# Shaping a nanobody against a DUF3892 protein

The target is a DUF3892 domain-containing protein from Eubacteriales.

Target sequence: MKNSKIIKIKKNHDGKITDVLLENGEILPLNHAIMMAREHIIEGVGVVKGKDGGEYLVADPDIMDVENLKDLPKF

Starting nanobody, numbered sequentially along the chain: DVQLVESGGGLVQPGGSLRLSCAASGFTLSTALMSWFRQAPGKEREFIGAISGGGGIVYYAVSEKGRFTISRDNSKNTLYLQMNSLRPEDTAVYYCAAFRPRGSDETGDIVEYWGQGTLVTVSS

The predicted pose of the binder on its target:
């Protein structure tokens, strides 16, 4: 099965990503996208652990057209 | 209190079929990313697939070859794994997992709940 990519993001009033839109049309909470990225089923992203112990989604600029997910189109 | 209870494991011959169930309590199953994993003796835990909470779309591991089907019944708060054409290498403890968001969207904090596992043995 071909992995899906994140194509758009939703931000809250503080400018923080809350949801992502996948190519297949599904909208996921960011935390679910992070779990899926852990299991390598979202193309073009990885998971890094911050100093606070939280997990963050990081775009691979060679696969995604952006260096930061925050630069993707909004929905 | 969240609980996941797997059932349906057992001994089955190669080529057989088995349906695993995961009964969830303490949360609404459709609000979580629900997943199946397995762990064979001496091996690392292996992801099988997940079903999204909102849309109910199923995502399978890249290595999955179409023999397994994940589904859910929201009225029974139960997740299923239908396994067909079973092979000896499918012998493992199968785990149901629920991944619920917690905390800030920025940090990606996620609360993980795991069942006790159910053993599937595929042998002649």
């Amino acid at each position: 099965m071909k992995n899906s990519k994140i194509i758009k993001i939703k931000k809250n009033h503080d400018g923080k990503i809350t949801d992502v839109l996948l190519e297949n049309g599904e909208i996921l909470p960011l935390n679910h996208a992070i779990m899926m990225a852990r299991e390598h089923i979202i193309e073009g992203v990885g998971v890094v652990k911050g100093k606070d112990g939280g997990e963050y989604l990081v775009a691979d600029p060679d696969i995604m057209d952006v260096e930061n997910l925050k630069d993707l189109p909004k929905f | 209190d969240v609980q996941l209870v797997e059932s349906g494991g057992g001994l089955v011959q190669p080529g057989g079929s088995l349906r695993l169930s995961c009964a969830a309590s303490g949360f609404t199953l459709s609000t979580a990313l629900m997943s199946w994993f397995r762990q064979a003796p001496g091996k690392e835990r292996e992801f099988i697939g997940a079903i999204s909470g909102g849309g109910g779309i199923v995502y399978y591991a890249v290595s999955e070859k179409g023999r397994f089907t994940i589904s859910r019944d929201n009225s029974k708060n139960t997740l299923y794994l239908q396994m067909n054409s079973l092979r000896p290498e499918d012998t493992a403890v199968y785990y149901c997992a629920a991944f619920r968001p917690r905390g800030s969207d920025e940090t990606g904090d996620i609360v993980e709940y795991w069942g006790q596992g159910t053993l599937v043995t595929v042998s002649s």

Every structure and binding outcome here comes from computation rather than experiment.

## 1. F99L + R102Y

Q: What do F99L + R102Y, both in the binder's CDR3 loop, do to the starting design?

A: The candidate is predicted to bind far more tightly and becomes the incumbent. L99 keeps the backbone hydrogen bond to target H32 and the contact with M35, and adds packing against N31 and H32. Y102 rests against target N31, which arginine only grazed. Closer packing on this helix may explain the gain, though neither substitution can be credited alone.

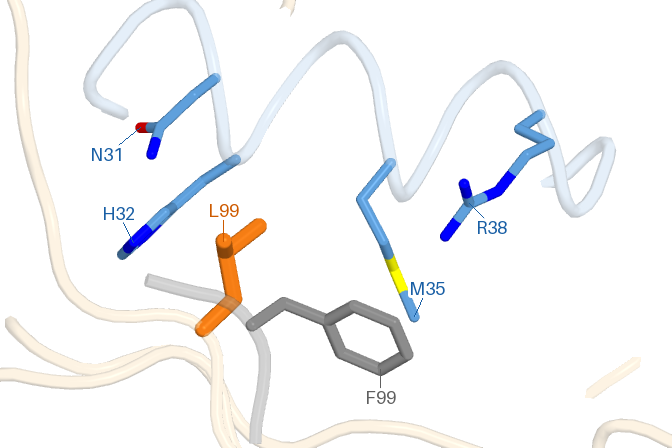
F99L, with the old side chain in gray, the new one in orange, and target N31, H32, M35 and R38 in blue. These views use one predicted model apiece and draw its polar contacts as dashes; the description keeps to bonds found in a majority of the models.

## 2. G103Y + T107W + G108K

Q: How does CDR3 respond to the larger side chains of G103Y + T107W + G108K?

A: Predicted binding is far weaker, so the incumbent stays. Its G103 and T107 only skim the target, while its G108 forms a backbone hydrogen bond with target E55. The candidate cannot be placed reliably, so crowding or lost glycine flexibility is only a guess at the cause.

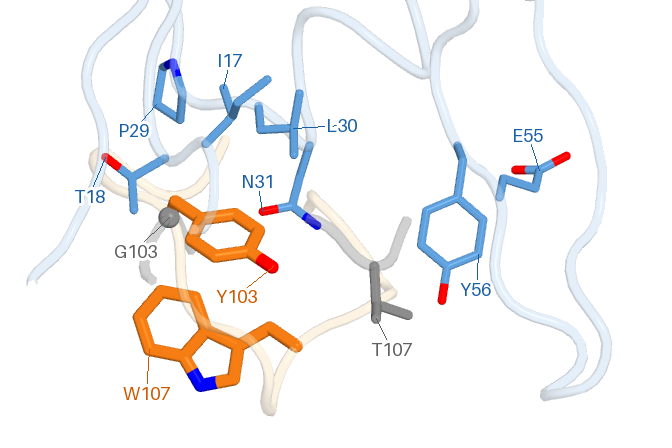
G103Y and T107W near target T18, N31, E55 and Y56.

## 3. L33I

Q: Does swapping isomers with L33I matter in CDR1?

A: Yes, the candidate is predicted to bind much more weakly and is dropped. L33 nestles against target H32, M35 and M36, whereas isoleucine yields no trustworthy model of the complex. Branching nearer the backbone may suit this helix face poorly.

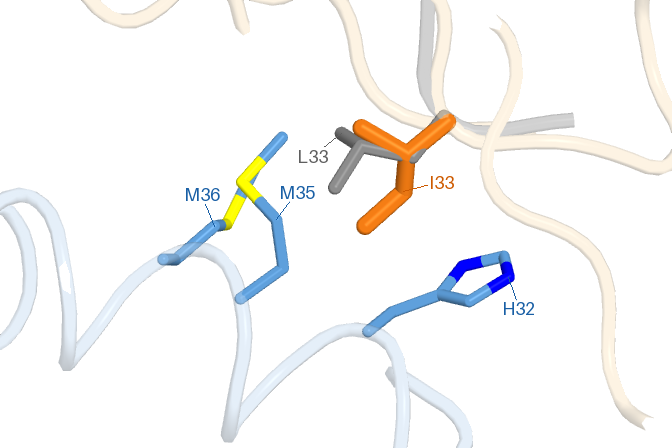
L33I beside target H32, M35 and M36.

## 4. L33M

Q: What about L33M, with its flexible, unbranched side chain?

A: This candidate is predicted to bind more weakly, and leucine stays. M33 reaches target H32 and M36 but loses M35, suggesting that the site needs a particular shape as well as hydrophobicity.

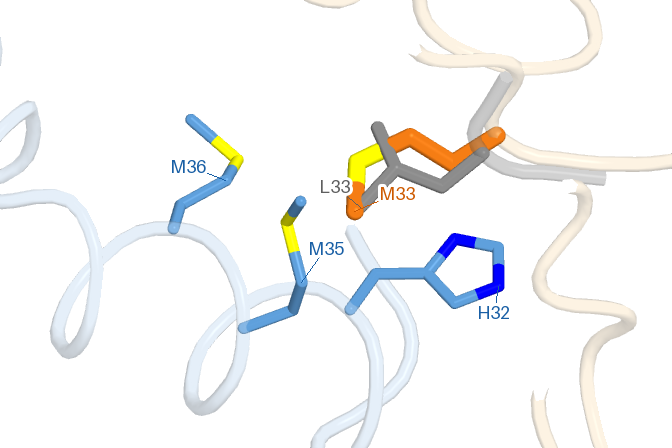
L33M with target H32, M35 and M36.

## 5. Y59V + L99T

Q: What follows from Y59V + L99T, which shrink side chains in CDR2 and CDR3?

A: Much weaker binding is predicted, and neither is kept. The incumbent's Y59 lies against target L22, E26, M36 and I41 and hydrogen-bonds to N24 and E26, while its L99 covers target N31, H32 and M35. Shorter side chains probably cannot span these patches, but the candidate's pose is too uncertain to tell.

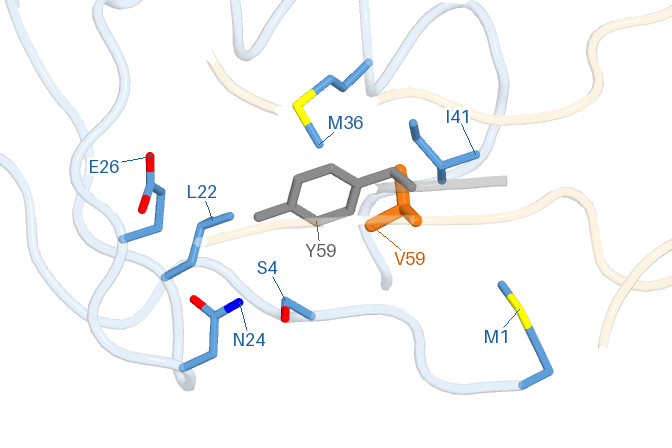
Y59V among target L22, N24, E26, M36 and I41.

## 6. I57T + L99I + E106D

Q: How does I57T + L99I + E106D compare with the incumbent?

A: It is predicted to bind about as tightly and is not carried forward. T57 loosens the contact with target E26, and D106 gives up target K16 and the salt bridge to K70. I99 still holds target H32 and M35. The contacts do not explain why these losses cost so little.

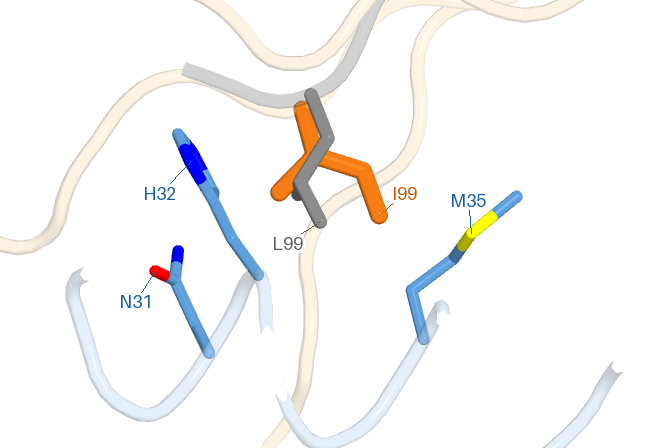
L99I next to target N31, H32 and M35.

## 7. S52K

Q: What happens when S52K puts a positive charge in CDR2, near target E26?

A: The nanobody is predicted to bind far more weakly, so serine remains. S52 hydrogen-bonds to target E26, whereas K52 lies along E26, L28 and H32 without forming a salt bridge. Binder I110 also loses target N31. A short, well-placed hydroxyl seems to be worth more here than an opposite charge.

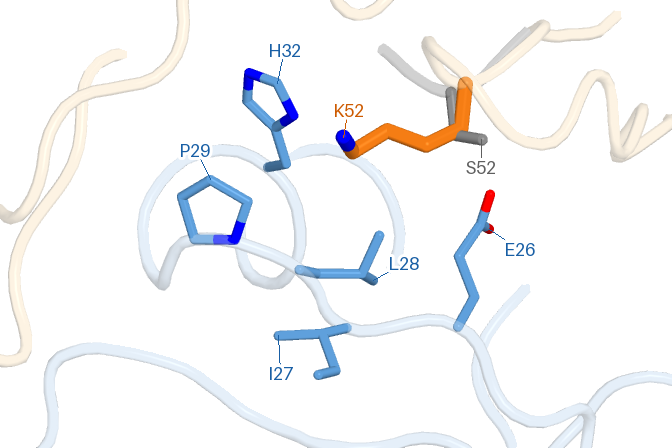
S52K alongside target E26, L28 and H32.

## 8. T107V

Q: Does trading a hydroxyl for a methyl group through T107V change anything?

A: Predicted binding is essentially unchanged, and the incumbent stands. T107 brushes target D52, G54, E55 and Y56, while valine settles onto Y56. Binder I110 loses target N31, perhaps offsetting that gain.

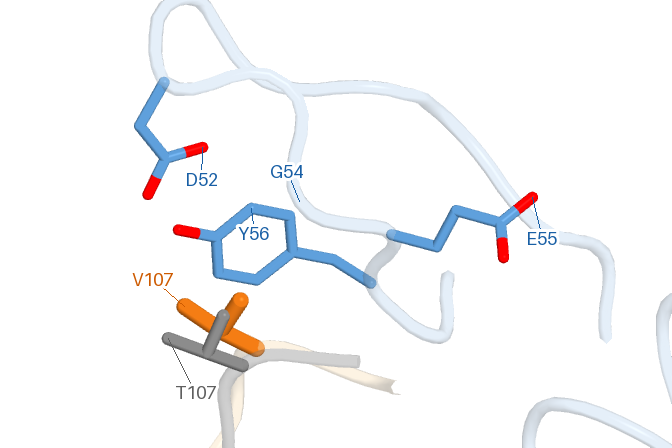
T107V near target D52, G54, E55 and Y56.

## 9. G108T

Q: What does G108T do one position further along CDR3?

A: The candidate is expected to bind about as tightly and is set aside. The backbone hydrogen bond to target E55 goes, as does the salt bridge from binder E112 to target R38. Binder I110 shifts from target N31 to M35 and R38, which may compensate.

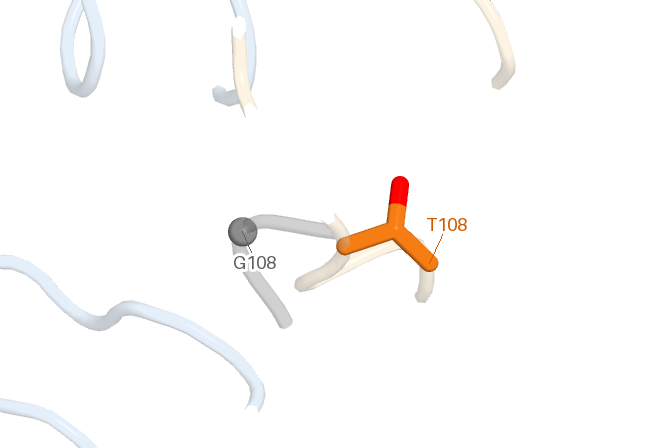
G108T, with the old binder laid onto the new pose and no target residue close enough to draw.

## 10. V58S + I110Y

Q: How do V58S + I110Y fare together?

A: The pair is predicted to bind far more weakly and is discarded. Binder position 58 has little contact either way. Y110 trades packing against target N31 and I34 for a hydrogen bond to R38. Meanwhile, binder L99 and R100 lose target N31, and binder P101 loses target P29, so the larger ring may be displacing CDR3.

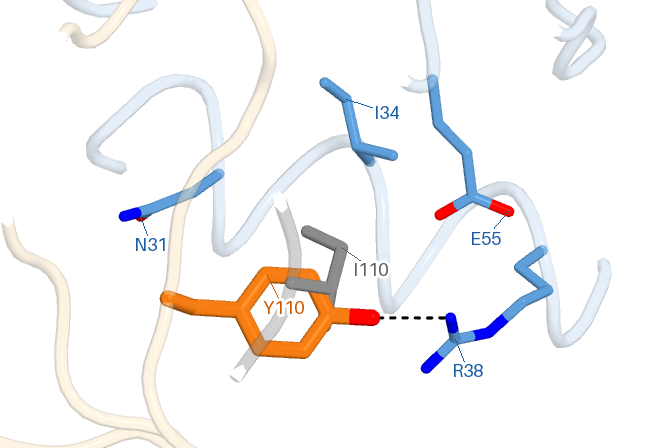
I110Y with target N31, I34, R38 and E55.

## 11. Y102R + I110P + V111P

Q: What comes of Y102R + I110P + V111P, which restore an arginine and add adjacent prolines?

A: Predicted to bind more tightly, this candidate becomes the incumbent. R102 keeps the packing against target N31 and adds a backbone hydrogen bond to it. P110 only grazes N31, and position 111 still has no stable contact. Proline restricts the backbone and may steady the loop, but the individual effects cannot be separated.

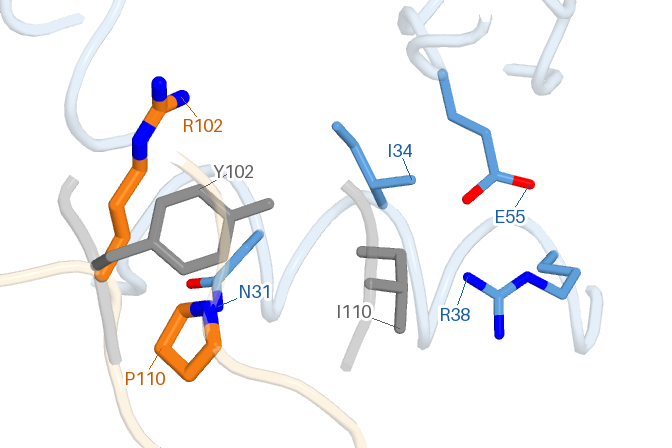
Y102R and I110P near target N31, I34, R38 and E55.

## 12. R102H + P110V

Q: Where does R102H + P110V leave the new incumbent?

A: In place, because the candidate is predicted to bind more weakly. H102 still touches and hydrogen-bonds to target N31, though no longer through its backbone, and V110 just reaches target R38. Binder F37 loses target E39, but binder T107 and G108 gain contacts, so the interface offers no clear explanation.

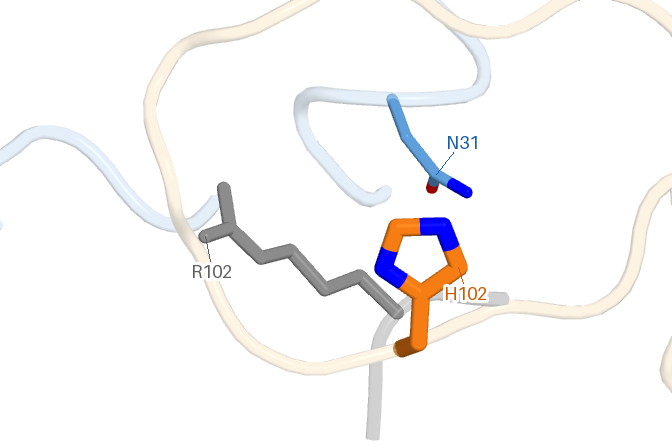
R102H beside target N31.

## 13. L33W

Q: How does CDR1 take the large aromatic ring of L33W?

A: The candidate is predicted to bind much more weakly and goes no further. Leucine's fit against target H32, M35 and M36 gives way to an unreliable pose. Together with isoleucine and methionine, tryptophan suggests that this site selects for leucine's shape.

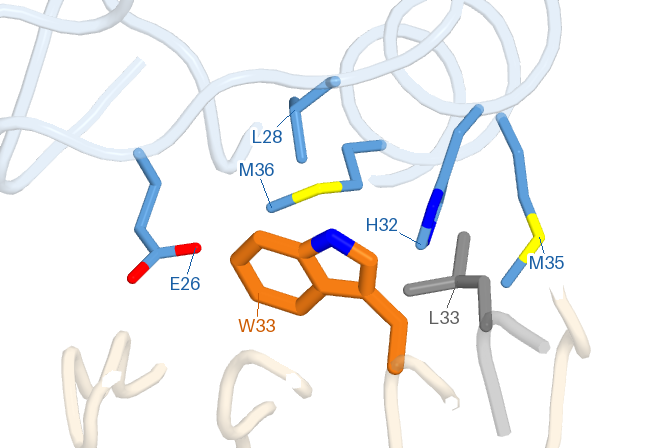
L33W among target E26, L28, H32, M35 and M36.

## 14. Y59K + R100L

Q: What is the effect of Y59K + R100L?

A: Computed binding is far weaker, and the incumbent holds. Y59 offers the target both a ring and a hydroxyl, while binder R100 bonds through its backbone to target N31 and H32. Lysine seems a poor stand-in for tyrosine, but with paired substitutions and no dependable structure, the cause stays open.

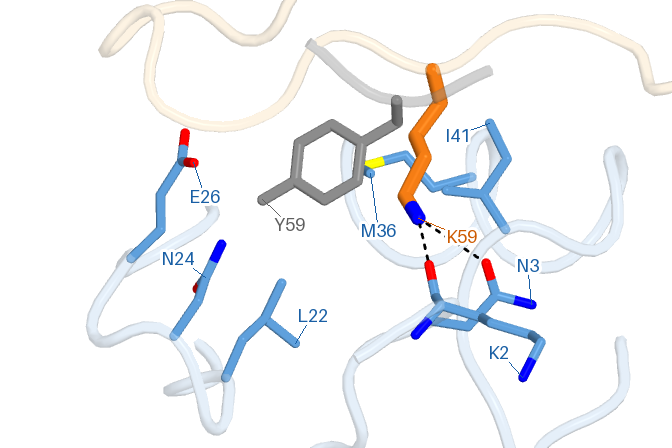
Y59K near target L22, N24, E26, M36 and I41.

## 15. L99H

Q: What does a polar ring, introduced by L99H, do against the target helix?

A: The nanobody is predicted to bind more weakly, so L99 is retained. Histidine preserves the backbone hydrogen bond to target H32 and the contact with M35, but loses the packing against H32. An aliphatic side chain appears to fit this surface better.

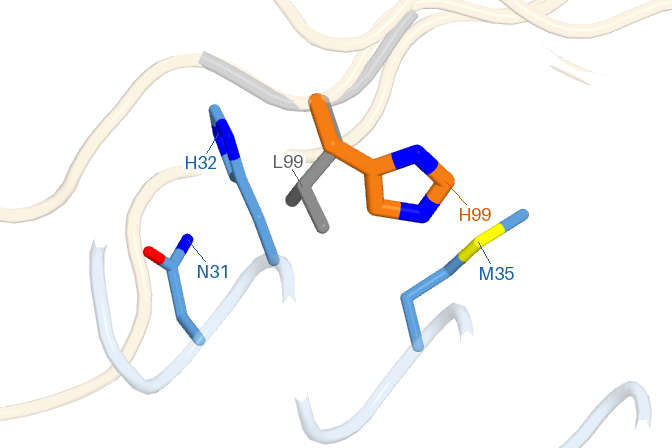
L99H beside target N31, H32 and M35.

## 16. Y59P

Q: How does Y59P fare on its own?

A: It is predicted to bind far more weakly and is rejected. No convincing complex emerges. Proline lacks tyrosine's reach toward target L22, M36 and I41 and its hydroxyl for N24 and E26, and it may also distort the binder's backbone.

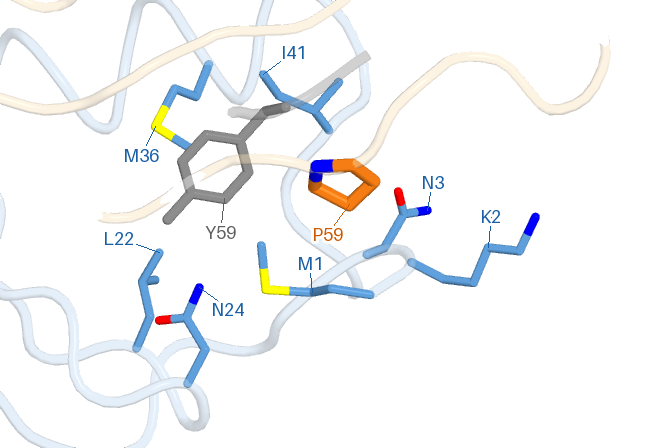
Y59P with target L22, N24, M36 and I41.

## 17. R100G

Q: What happens when R100G removes a CDR3 side chain entirely?

A: The candidate is predicted to bind more tightly and takes over as the incumbent. The hydrogen bonds to target N31 and H32 survive because they come from the backbone. Binder E106 gains contact with target K16 and L30 and a hydrogen bond to the I17 backbone, although binder F37, F47 and R102 each lose some packing. Glycine may let the loop settle differently.

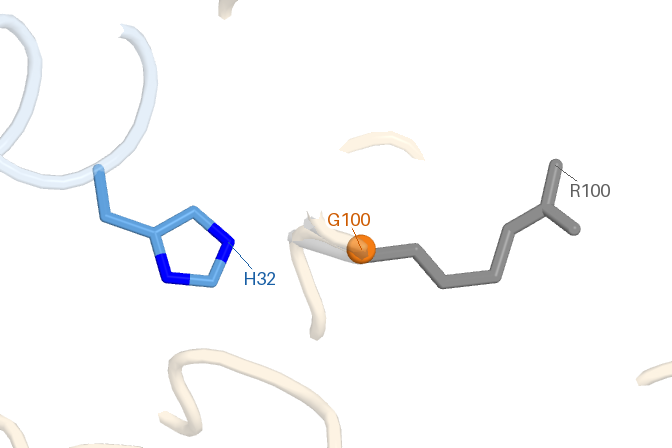
R100G next to target H32.

## 18. I57F + L99F + T107S

Q: How does I57F + L99F + T107S measure up?

A: Much weaker binding is predicted, and none of these substitutions is kept. F57 adds contact with target N24, but F99 stops packing against target H32, and S107 lets go of target G54 and Y56. Binder G100 and P101 lose contacts too. This agrees with a preference for aliphatic residues at 99, without isolating it.

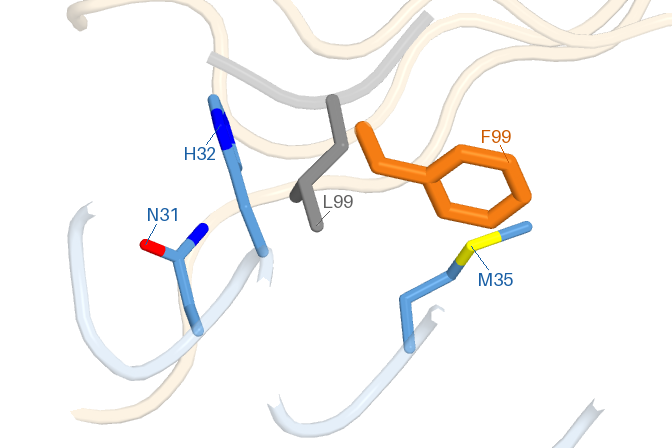
L99F near target N31, H32 and M35.

## The final design and what this target wants

Candidate 17 is the best overall and is predicted to bind far more tightly than the start. It carries F99L + R100G + I110P + V111P.

Final sequence: DVQLVESGGGLVQPGGSLRLSCAASGFTLSTALMSWFRQAPGKEREFIGAISGGGGIVYYAVSEKGRFTISRDNSKNTLYLQMNSLRPEDTAVYYCAALGPRGSDETGDPPEYWGQGTLVTVSS

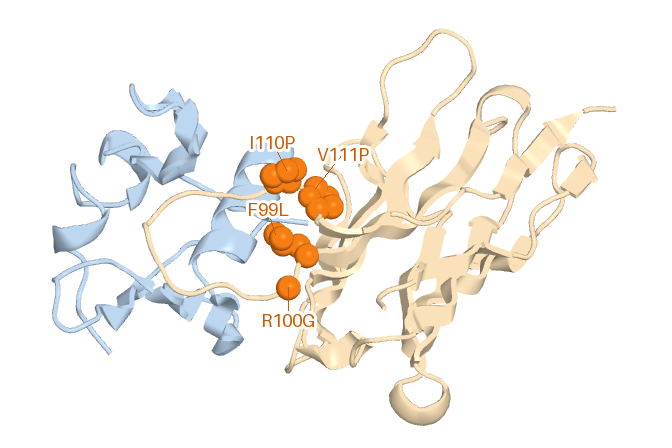
The whole final complex, with the target in pale blue, the binder in pale orange, and side chains that differ from the start as orange spheres.

The predictions favor a binder that covers target H32, M35 and M36 with well-shaped aliphatic side chains. That means leucine at binder positions 33 and 99, with isoleucine possibly tolerated at 99. Framework residues F37 and F47 extend this surface over target M35, E39 and I41. In CDR2, the models favor serine at 52 to hydrogen-bond with target E26, and tyrosine at 59 to combine hydrophobic packing with bonds to target N24 and E26.

In CDR3, backbone shape appears to matter. The favored loop has glycine at 100, bonding to target N31 and H32, and prolines at 110 and 111, which arrive together with the return of R102. Binder positions 106 to 108 touch the target but seem to tolerate modest changes.

The predictions argue against replacing binder L33 or Y59, placing lysine at 52, or putting a ring at 99. Added bulk at 103, 107, 108 and 110 also looks risky, though that evidence comes only from combined substitutions.